# Shaping a minibinder around a carrier protein's serine

A serine at the start of a helix marks this site on a phosphopantetheine-binding protein from Streptomyces aureocirculatus. It lies in an Asp-Ser-Leu motif, where such proteins typically carry their cofactor. All structures and effects below are a model's predictions, plausible but untested by experiment.

Target sequence: GAARAYVPPSTPQEQQLCDLVAQVLKVERVGMSDDFFDLGGDSLLATRLASRIGKTLGAGVPIRAVFEADDIAALARTVRNASSTRRPKLRRISRSAPTG

Starting binder, 77 residues: DEDEEEYDEEAFRERLEEVIEIVEERGGSGDEEAWIEAFIEVDLRYLKQGIYKSRRHRKLFFKVFFDLLEEYRRRQQ

In silico complex, binder last:
């Protein structure tokens, strides 16, 4: 079936995010215009993705952000914001509370 | 279509009763993961049943769920 046009990641962080999403969903390639749930994501995989984003990219994003993102670009913006606004040595690892 | 999105939001709030029933049946109302799991079961069923008019319509349900879950949890405390 027809898929959305592929929009490649444009930054290293976006590339890492697309790779993580591809790994979690076990698909070959994820573009910035893809939707996690259209590609087969569910609540368990969304939780796993959020955890891996925290571990691999150093950005604690709430699981709500994974659900609400219209595409990977929207999720990437959340990841970017979490990275730039929080650099504490204190352990504020979990971002499971909504940020909205 | 845009007018229907407003009514769709209200309809989705009513449908959250189905999610609440699942969580109450399982006894996990204080656990966010239990709510998310119940919601995904409802979401998958709606997807199969053709309830969603579009991707935007489905994402509206996601938003409504998380907004009301947050309000529900606040009121329980």
């Amino acid at each position: 079936g027809a898929a959305r046009a592929y929009v490649p990641p444009s930054t290293p962080q976006e590339q890492q995010l697309c790779d993580l999403v591809a790994q979690v969903l076990k698909v070959e390639r994820v573009g910035m215009s893809d939707d996690f749930f259209d590609l087969g994501g569910d609540s368990l995989l969304a939780t796993r993705l959020a955890s891996r984003i925290g571990k691999t990219l150093g950005a604690g994003v709430p699981i709500r952000a994974v659900f609400e993102a219209d595409d990977i670009a929207a999720l990437a913006r959340t990841v970017r914001n979490a990275s730039s606004t929080r650099r504490p040595k204190l352990r504020r690892i979990s971002r499971s509370a909504p940020t909205g | 279509d845009e007018d229907e999105e407003e009514y769709d939001e209200e309809a989705f709030r009513e449908r959250l009763e189905e999610v609440i029933e699942i969580v109450e049946e399982r006894g996990g109302s204080g656990d966010e993961e239990a709510w998310i799991e119940a919601f995904i079961e409802v979401d998958l069923r709606y997807l199969k049943q053709g309830i969603y008019k579009s991707r935007r319509h489905r994402k509206l349900f996601f938003k409504v769920f998380f907004d009301l879950l947050e309000e529900y949890r606040r009121r329980q405390q």

The binder's third helix lay against the target's Ser43, Ile63 and Phe67. Its fourth covered target Phe37 and Phe67, with salt bridges to Asp35, Asp38 and Arg64. Every substitution was made in the binder, and each variant was compared with its parent, the best design up to that point.

## The target's phenylalanines and their charged border

With arginine 58 to lysine and phenylalanine 62 to methionine, predicted affinity fell sharply. In the parent's fourth helix, Phe62 had rested against target Phe37 and Phe67, while Arg58 only grazed Phe37. Losing the ring may have mattered, but the variant could not be placed reliably.

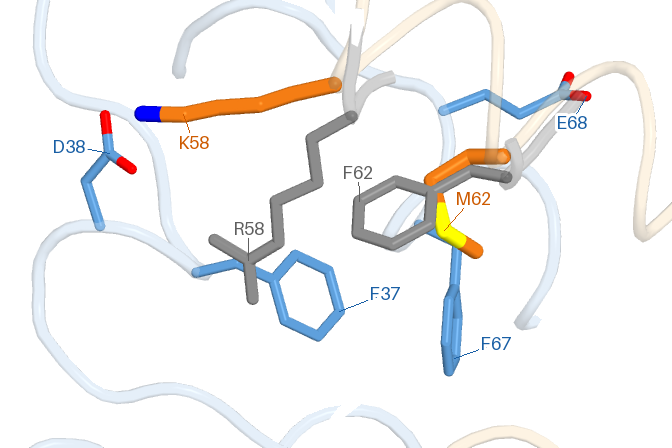
Arginine 58 to lysine and phenylalanine 62 to methionine are overlaid on the parent's pose, with old side chains gray, new ones orange and target residues, including Phe37 and Phe67, blue. Here and below, any dashes link polar atoms that lie close in one sampled model; only those that persist from model to model count as bonds in the text.

Isoleucine 40 to alanine with phenylalanine 62 to leucine also brought a steep fall in predicted affinity. Binder Ile40, on the third helix, had touched target Ser43. No dependable pose emerged, perhaps because two smaller side chains left the interface underfilled.

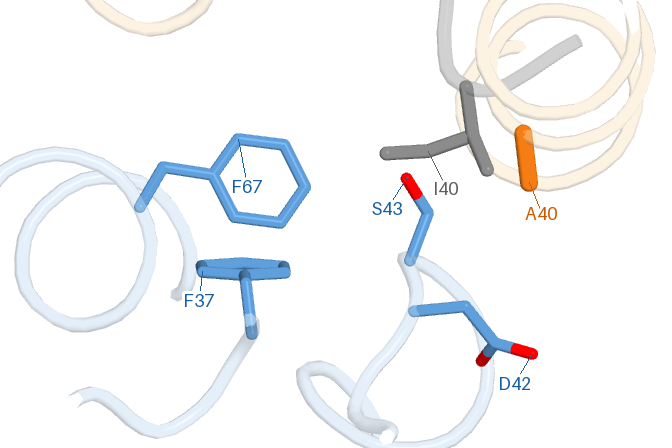
Isoleucine 40 to alanine is shown near target Asp42, Ser43 and Phe67.

Changing arginine 55 to tyrosine and glutamate 70 to methionine sent predicted affinity far down. This removed the charges that had paired with target Asp38 and Arg64 at opposite ends of the fourth helix, and the binding arrangement became uncertain.

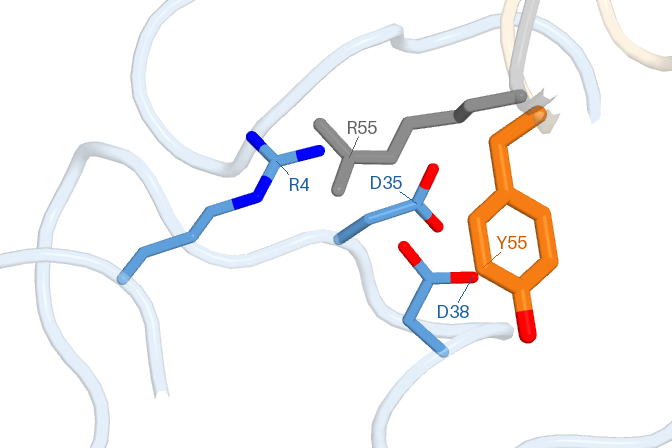
Arginine 55 to tyrosine is overlaid on the parent's pose beside target Asp35 and Asp38.

With phenylalanine 39 to leucine and arginine 55 to threonine, predicted affinity rose. Binder Leu39 kept the third helix's contact with target Phe67, and Thr55 replaced the salt bridge to target Asp38 with a hydrogen bond and close packing. Binder Asp43 also settled against target Ser43. Shorter side chains may have allowed a closer fit, and this variant became the parent.

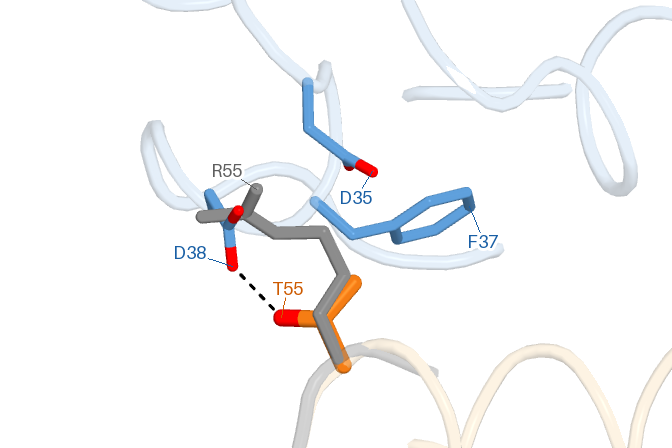
Arginine 55 to threonine appears near target Phe37 and Asp38, with the old binder overlaid on the new pose.

## Around the target's Asp42 and Ser43

Leucine 44 to isoleucine plus arginine 58 to tryptophan made predicted affinity fall heavily. The original residues had leaned on target Asp42 and Phe37, respectively. A bulky indole might not fit there, though no trustworthy pose was available to show it.

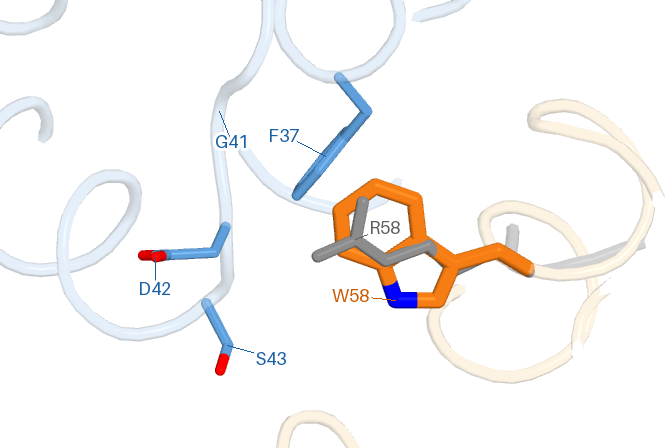
Arginine 58 to tryptophan is overlaid on the parent's pose near target Phe37, Gly41 and Asp42.

For isoleucine 40 to leucine with arginine 58 to phenylalanine, the fall in predicted affinity was again large. Binder Ile40 had fitted against target Ser43 and Leu44. Altered branching there, or a rigid ring beside target Phe37, could explain why the variant found no clear placement.

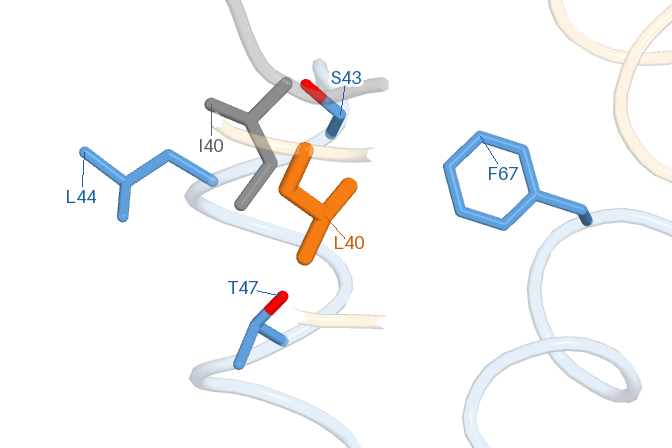
Isoleucine 40 to leucine is shown with target Ser43, Leu44 and Thr47.

Aspartate 43 to proline and arginine 73 to tyrosine together lowered predicted affinity greatly. Binder Asp43 had hydrogen-bonded to target Ser43, whereas Arg73 had no lasting contact. The pose was unresolved, but proline is the likelier culprit because it removes that bonding group and tends to disrupt helices.

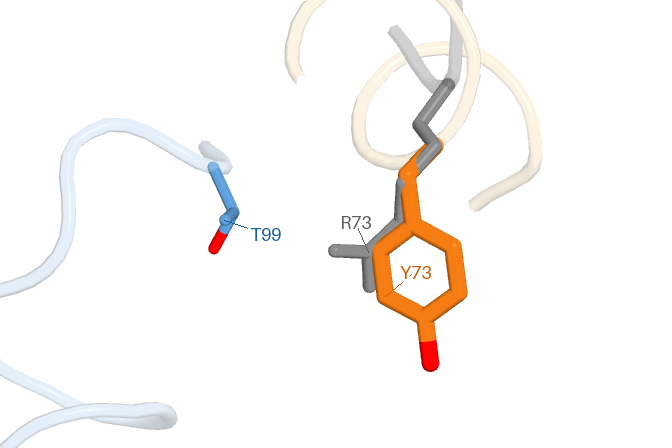
Arginine 73 to tyrosine is overlaid on the parent's pose near target Thr99.

## Along the binder's fourth helix

After leucine 44 to lysine and phenylalanine 62 to tryptophan, predicted affinity fell. Binder Trp62 still met both target phenylalanines, but Lys44 gave up the contact with target Asp42, and binder Phe66 lost target Ile63. The larger ring may have shifted the helix, although either substitution could be responsible.

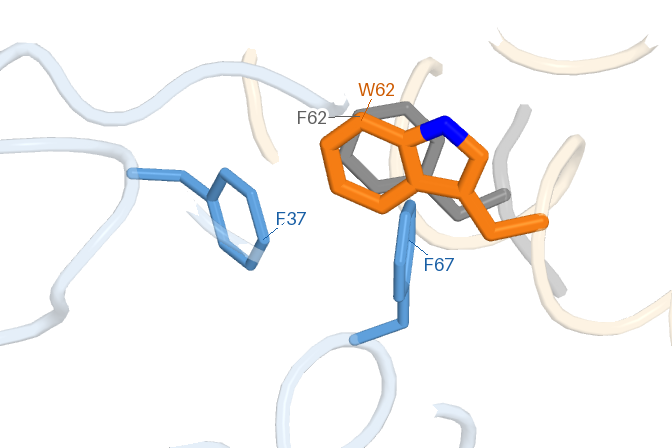
Phenylalanine 62 to tryptophan is shown against target Phe37 and Phe67.

Pairing isoleucine 40 to leucine with lysine 59 to tyrosine produced a steep drop in predicted affinity. Binder Lys59 had made a salt bridge to target Asp35, touched Phe37 and hydrogen-bonded to the Ala69 backbone. Tyrosine cannot supply that charge, but the pose was uncertain and Leu40 may have contributed.

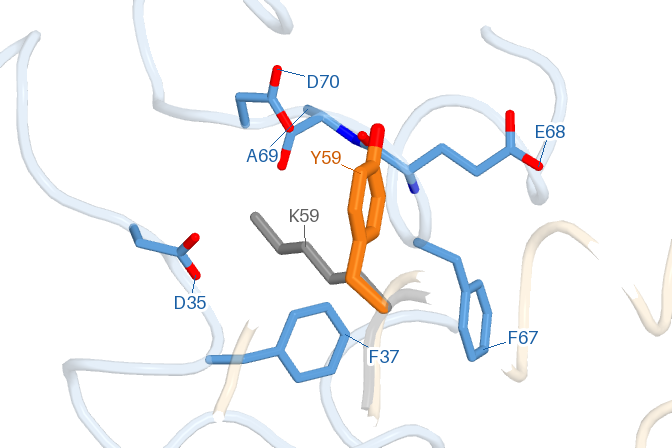
Lysine 59 to tyrosine is overlaid on the parent's pose among target Asp35, Phe37 and Ala69.

With phenylalanine 66 to methionine and arginine 74 to lysine, predicted affinity fell a long way. Binder Met66 retained target Arg64 and Phe67 but lost Ile63, while position 74 had no stable contact in either form. This suggests that a flat ring suited position 66 better than a flexible chain.

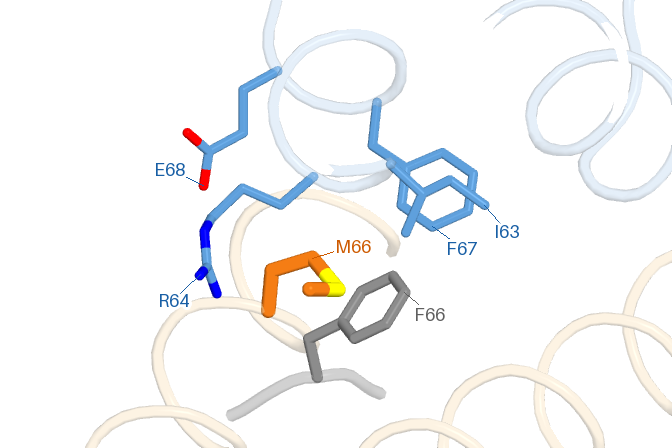
Phenylalanine 66 to methionine appears beside target Ile63, Arg64 and Phe67.

Glutamate 32 to leucine with phenylalanine 62 to tyrosine gave a large rise in predicted affinity. Binder Leu32 brushed target Ile63, where glutamate had made no lasting contact, and Tyr62 stayed against both target phenylalanines. Binder Leu39 gained target Ser43, Thr55 reached target Phe37, and Arg58 hydrogen-bonded to that residue's backbone, although Lys59 lost its bond to target Ala69. Tyrosine may suit this spot by keeping the ring while adding a polar tip, but its effect was not separated from that of Leu32. Both were carried forward.

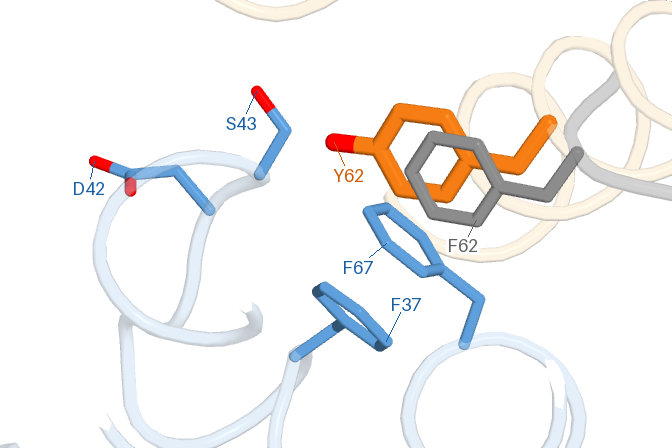
Phenylalanine 62 to tyrosine is shown among target Phe37, Ser43 and Phe67.

## Where hydrophobic and polar surfaces meet

Isoleucine 36 to lysine plus arginine 58 to glutamine cut predicted affinity sharply. Binder Lys36 kept target Ile63 and added Thr47, but brought a charge to a hydrophobic contact. Binder Gln58 only skimmed the target, losing arginine's hydrogen bonds to the Phe37 and Gly41 backbones. Either cost could have outweighed a new contact between binder Leu47 and target Asp42.

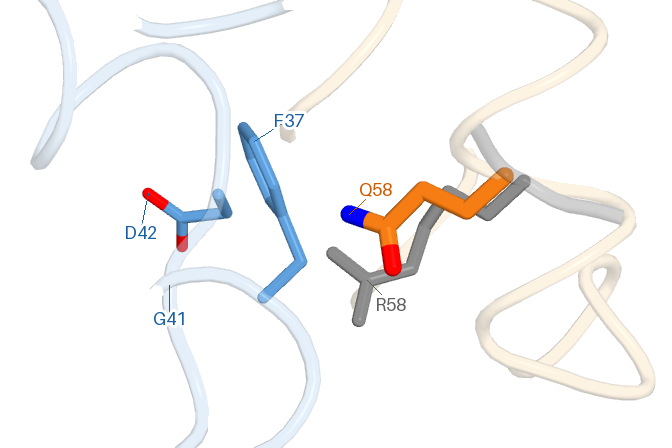
Arginine 58 to glutamine appears with target Phe37, Gly41 and Asp42.

When leucine 47 to asparagine accompanied phenylalanine 66 to tyrosine, predicted affinity fell steeply. Binder Leu47 had scarcely reached target Asp42, while Phe66 had lain against target Arg64 and Phe67. The added hydroxyl may have been unwelcome, but without a reliable pose that remains a guess.

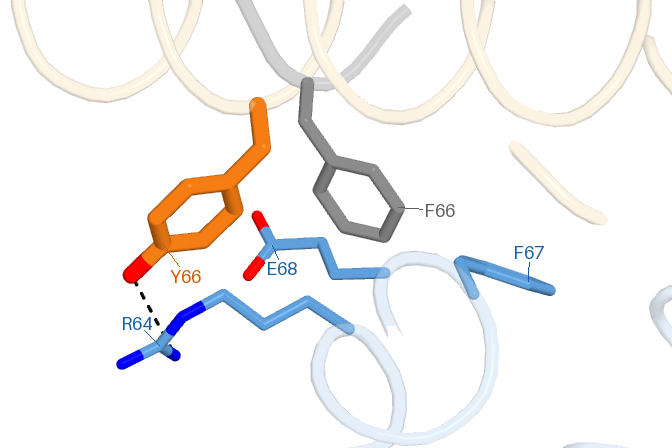
Phenylalanine 66 to tyrosine is shown near target Arg64, Phe67 and Glu68.

Glutamate 70 to aspartate with glutamine 76 to arginine left predicted affinity essentially unchanged. Binder Asp70 turned a glancing contact with target Arg64 into a salt bridge, but binder Asp67 lost its own, apparently an even trade. Position 76 stayed out of the interface, and the parent was retained.

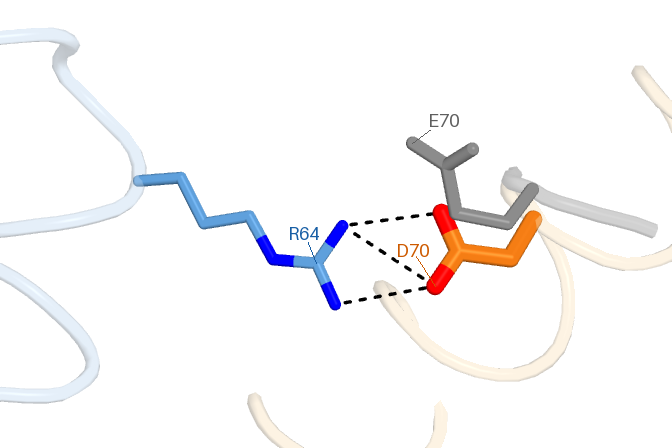
Glutamate 70 to aspartate appears beside target Arg64.

Threonine 55 to tryptophan and lysine 59 to leucine caused a large fall in predicted affinity. They removed the groups that had hydrogen-bonded to target Asp38 and paired with Asp35. No convincing pose remained, consistent with hydrophobic side chains being a poor match for this acidic edge.

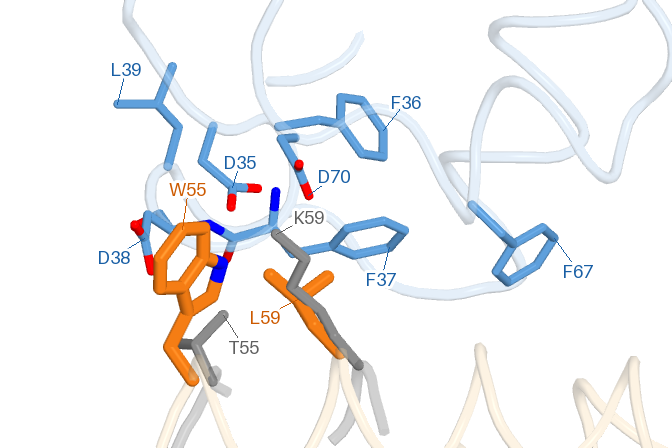
Threonine 55 to tryptophan and lysine 59 to leucine are overlaid on the parent's pose near target Asp35, Phe37 and Asp38.

Combining aspartate 43 to glutamate with glutamate 70 to aspartate raised predicted affinity. Binder Glu43 kept hydrogen bonds to the side chain and backbone of target Ser43, despite approaching the like-charged Asp42, and binder Asp70 again paired with target Arg64. Binder Arg58 exchanged its backbone bonds for packing against target Phe37 and Asp42, while binder Leu44 lost Asp42. Since the position 70 substitution had appeared in a neutral variant, the longer Glu43 probably helped. This became the parent.

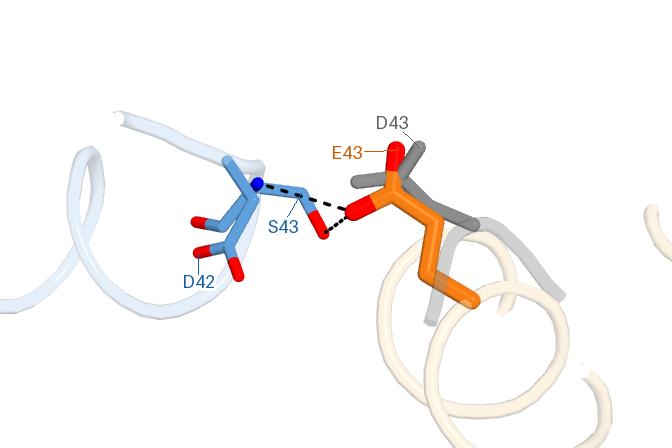
Aspartate 43 to glutamate is shown with target Asp42 and Ser43.

## Charged residues at and beyond the rim

With glutamate 5 to arginine and arginine 58 to leucine, predicted affinity dropped sharply. Position 5, on the first helix, never held the target. Binder Leu58 merely brushed target Phe37 and Gly41, whereas arginine had lain against Phe37 and Asp42. Its reach and positive charge were probably missed.

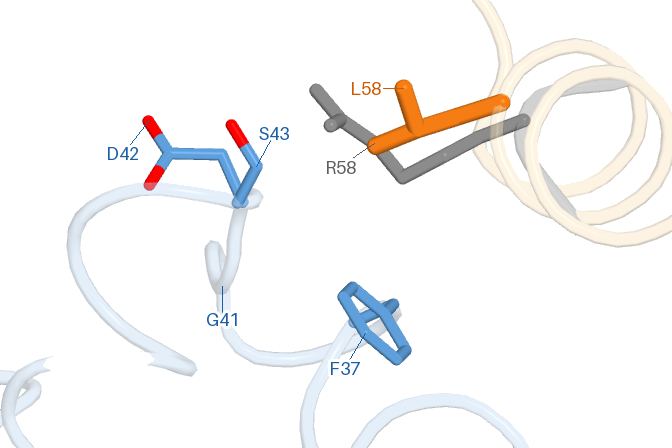
Arginine 58 to leucine appears near target Phe37, Gly41 and Asp42.

Glutamate 41 to arginine plus arginine 73 to alanine also made predicted affinity fall greatly. Neither new residue engaged the target, and Ala73 even removed a like charge near target Arg64. Elsewhere, binder Ile36 lost target Phe67, and Arg58 traded its packing for a bond to the target's Gly41 backbone. Contacts at the substituted positions do not explain the result.

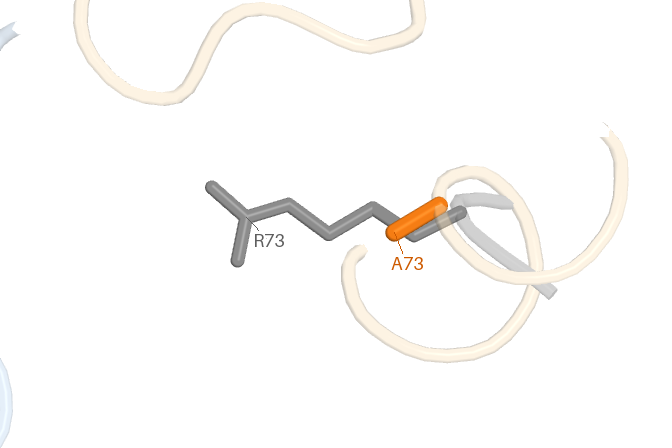
Arginine 73 to alanine is shown with the old binder overlaid on the new pose and no target residue close enough to draw.

## The interface as a whole

The best design carried glutamate 32 to leucine, phenylalanine 39 to leucine, aspartate 43 to glutamate, arginine 55 to threonine, phenylalanine 62 to tyrosine and glutamate 70 to aspartate. Its predicted affinity was far above the starting binder's, and its interface was modelled with confidence.

Final sequence: DEDEEEYDEEAFRERLEEVIEIVEERGGSGDLEAWIEALIEVELRYLKQGIYKSTRHRKLFYKVFFDLLDEYRRRQQ

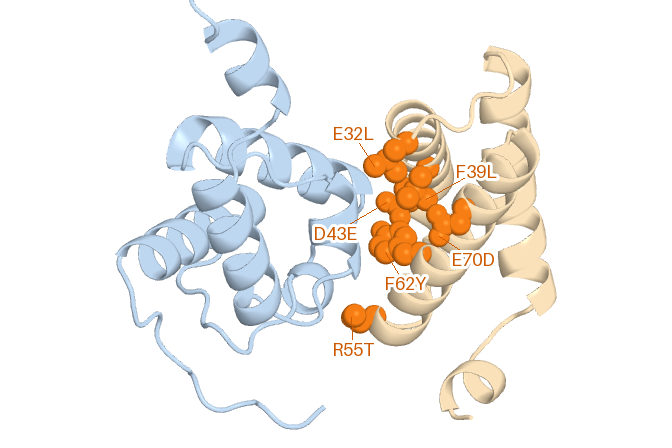
The final complex shows the target in pale blue and the binder in pale orange, with substituted side chains as orange spheres.

The predictions favored an aromatic center, with binder Tyr62 against target Phe37 and Phe67 and hydrogen-bonded to the Ser43 backbone, and binder Phe66 over target Arg64 and Phe67. Alongside it, they favored aliphatic residues at binder positions 36, 39 and 40, and a glutamate at 43 to hold the target's serine. At the border, binder Thr55 met target Asp38, Arg58 met target Phe37 and Asp42, Lys59 paired with target Asp35 and Asp70, and the binder's own Asp70 paired with target Arg64.

They disfavored losing either central ring, replacing binder Arg58 or Ile40, putting proline in the third helix, and setting large hydrophobic residues against the target's acidic edge. Because the substitutions came in pairs, each of these preferences is an inference, firmest where it recurred with different partners.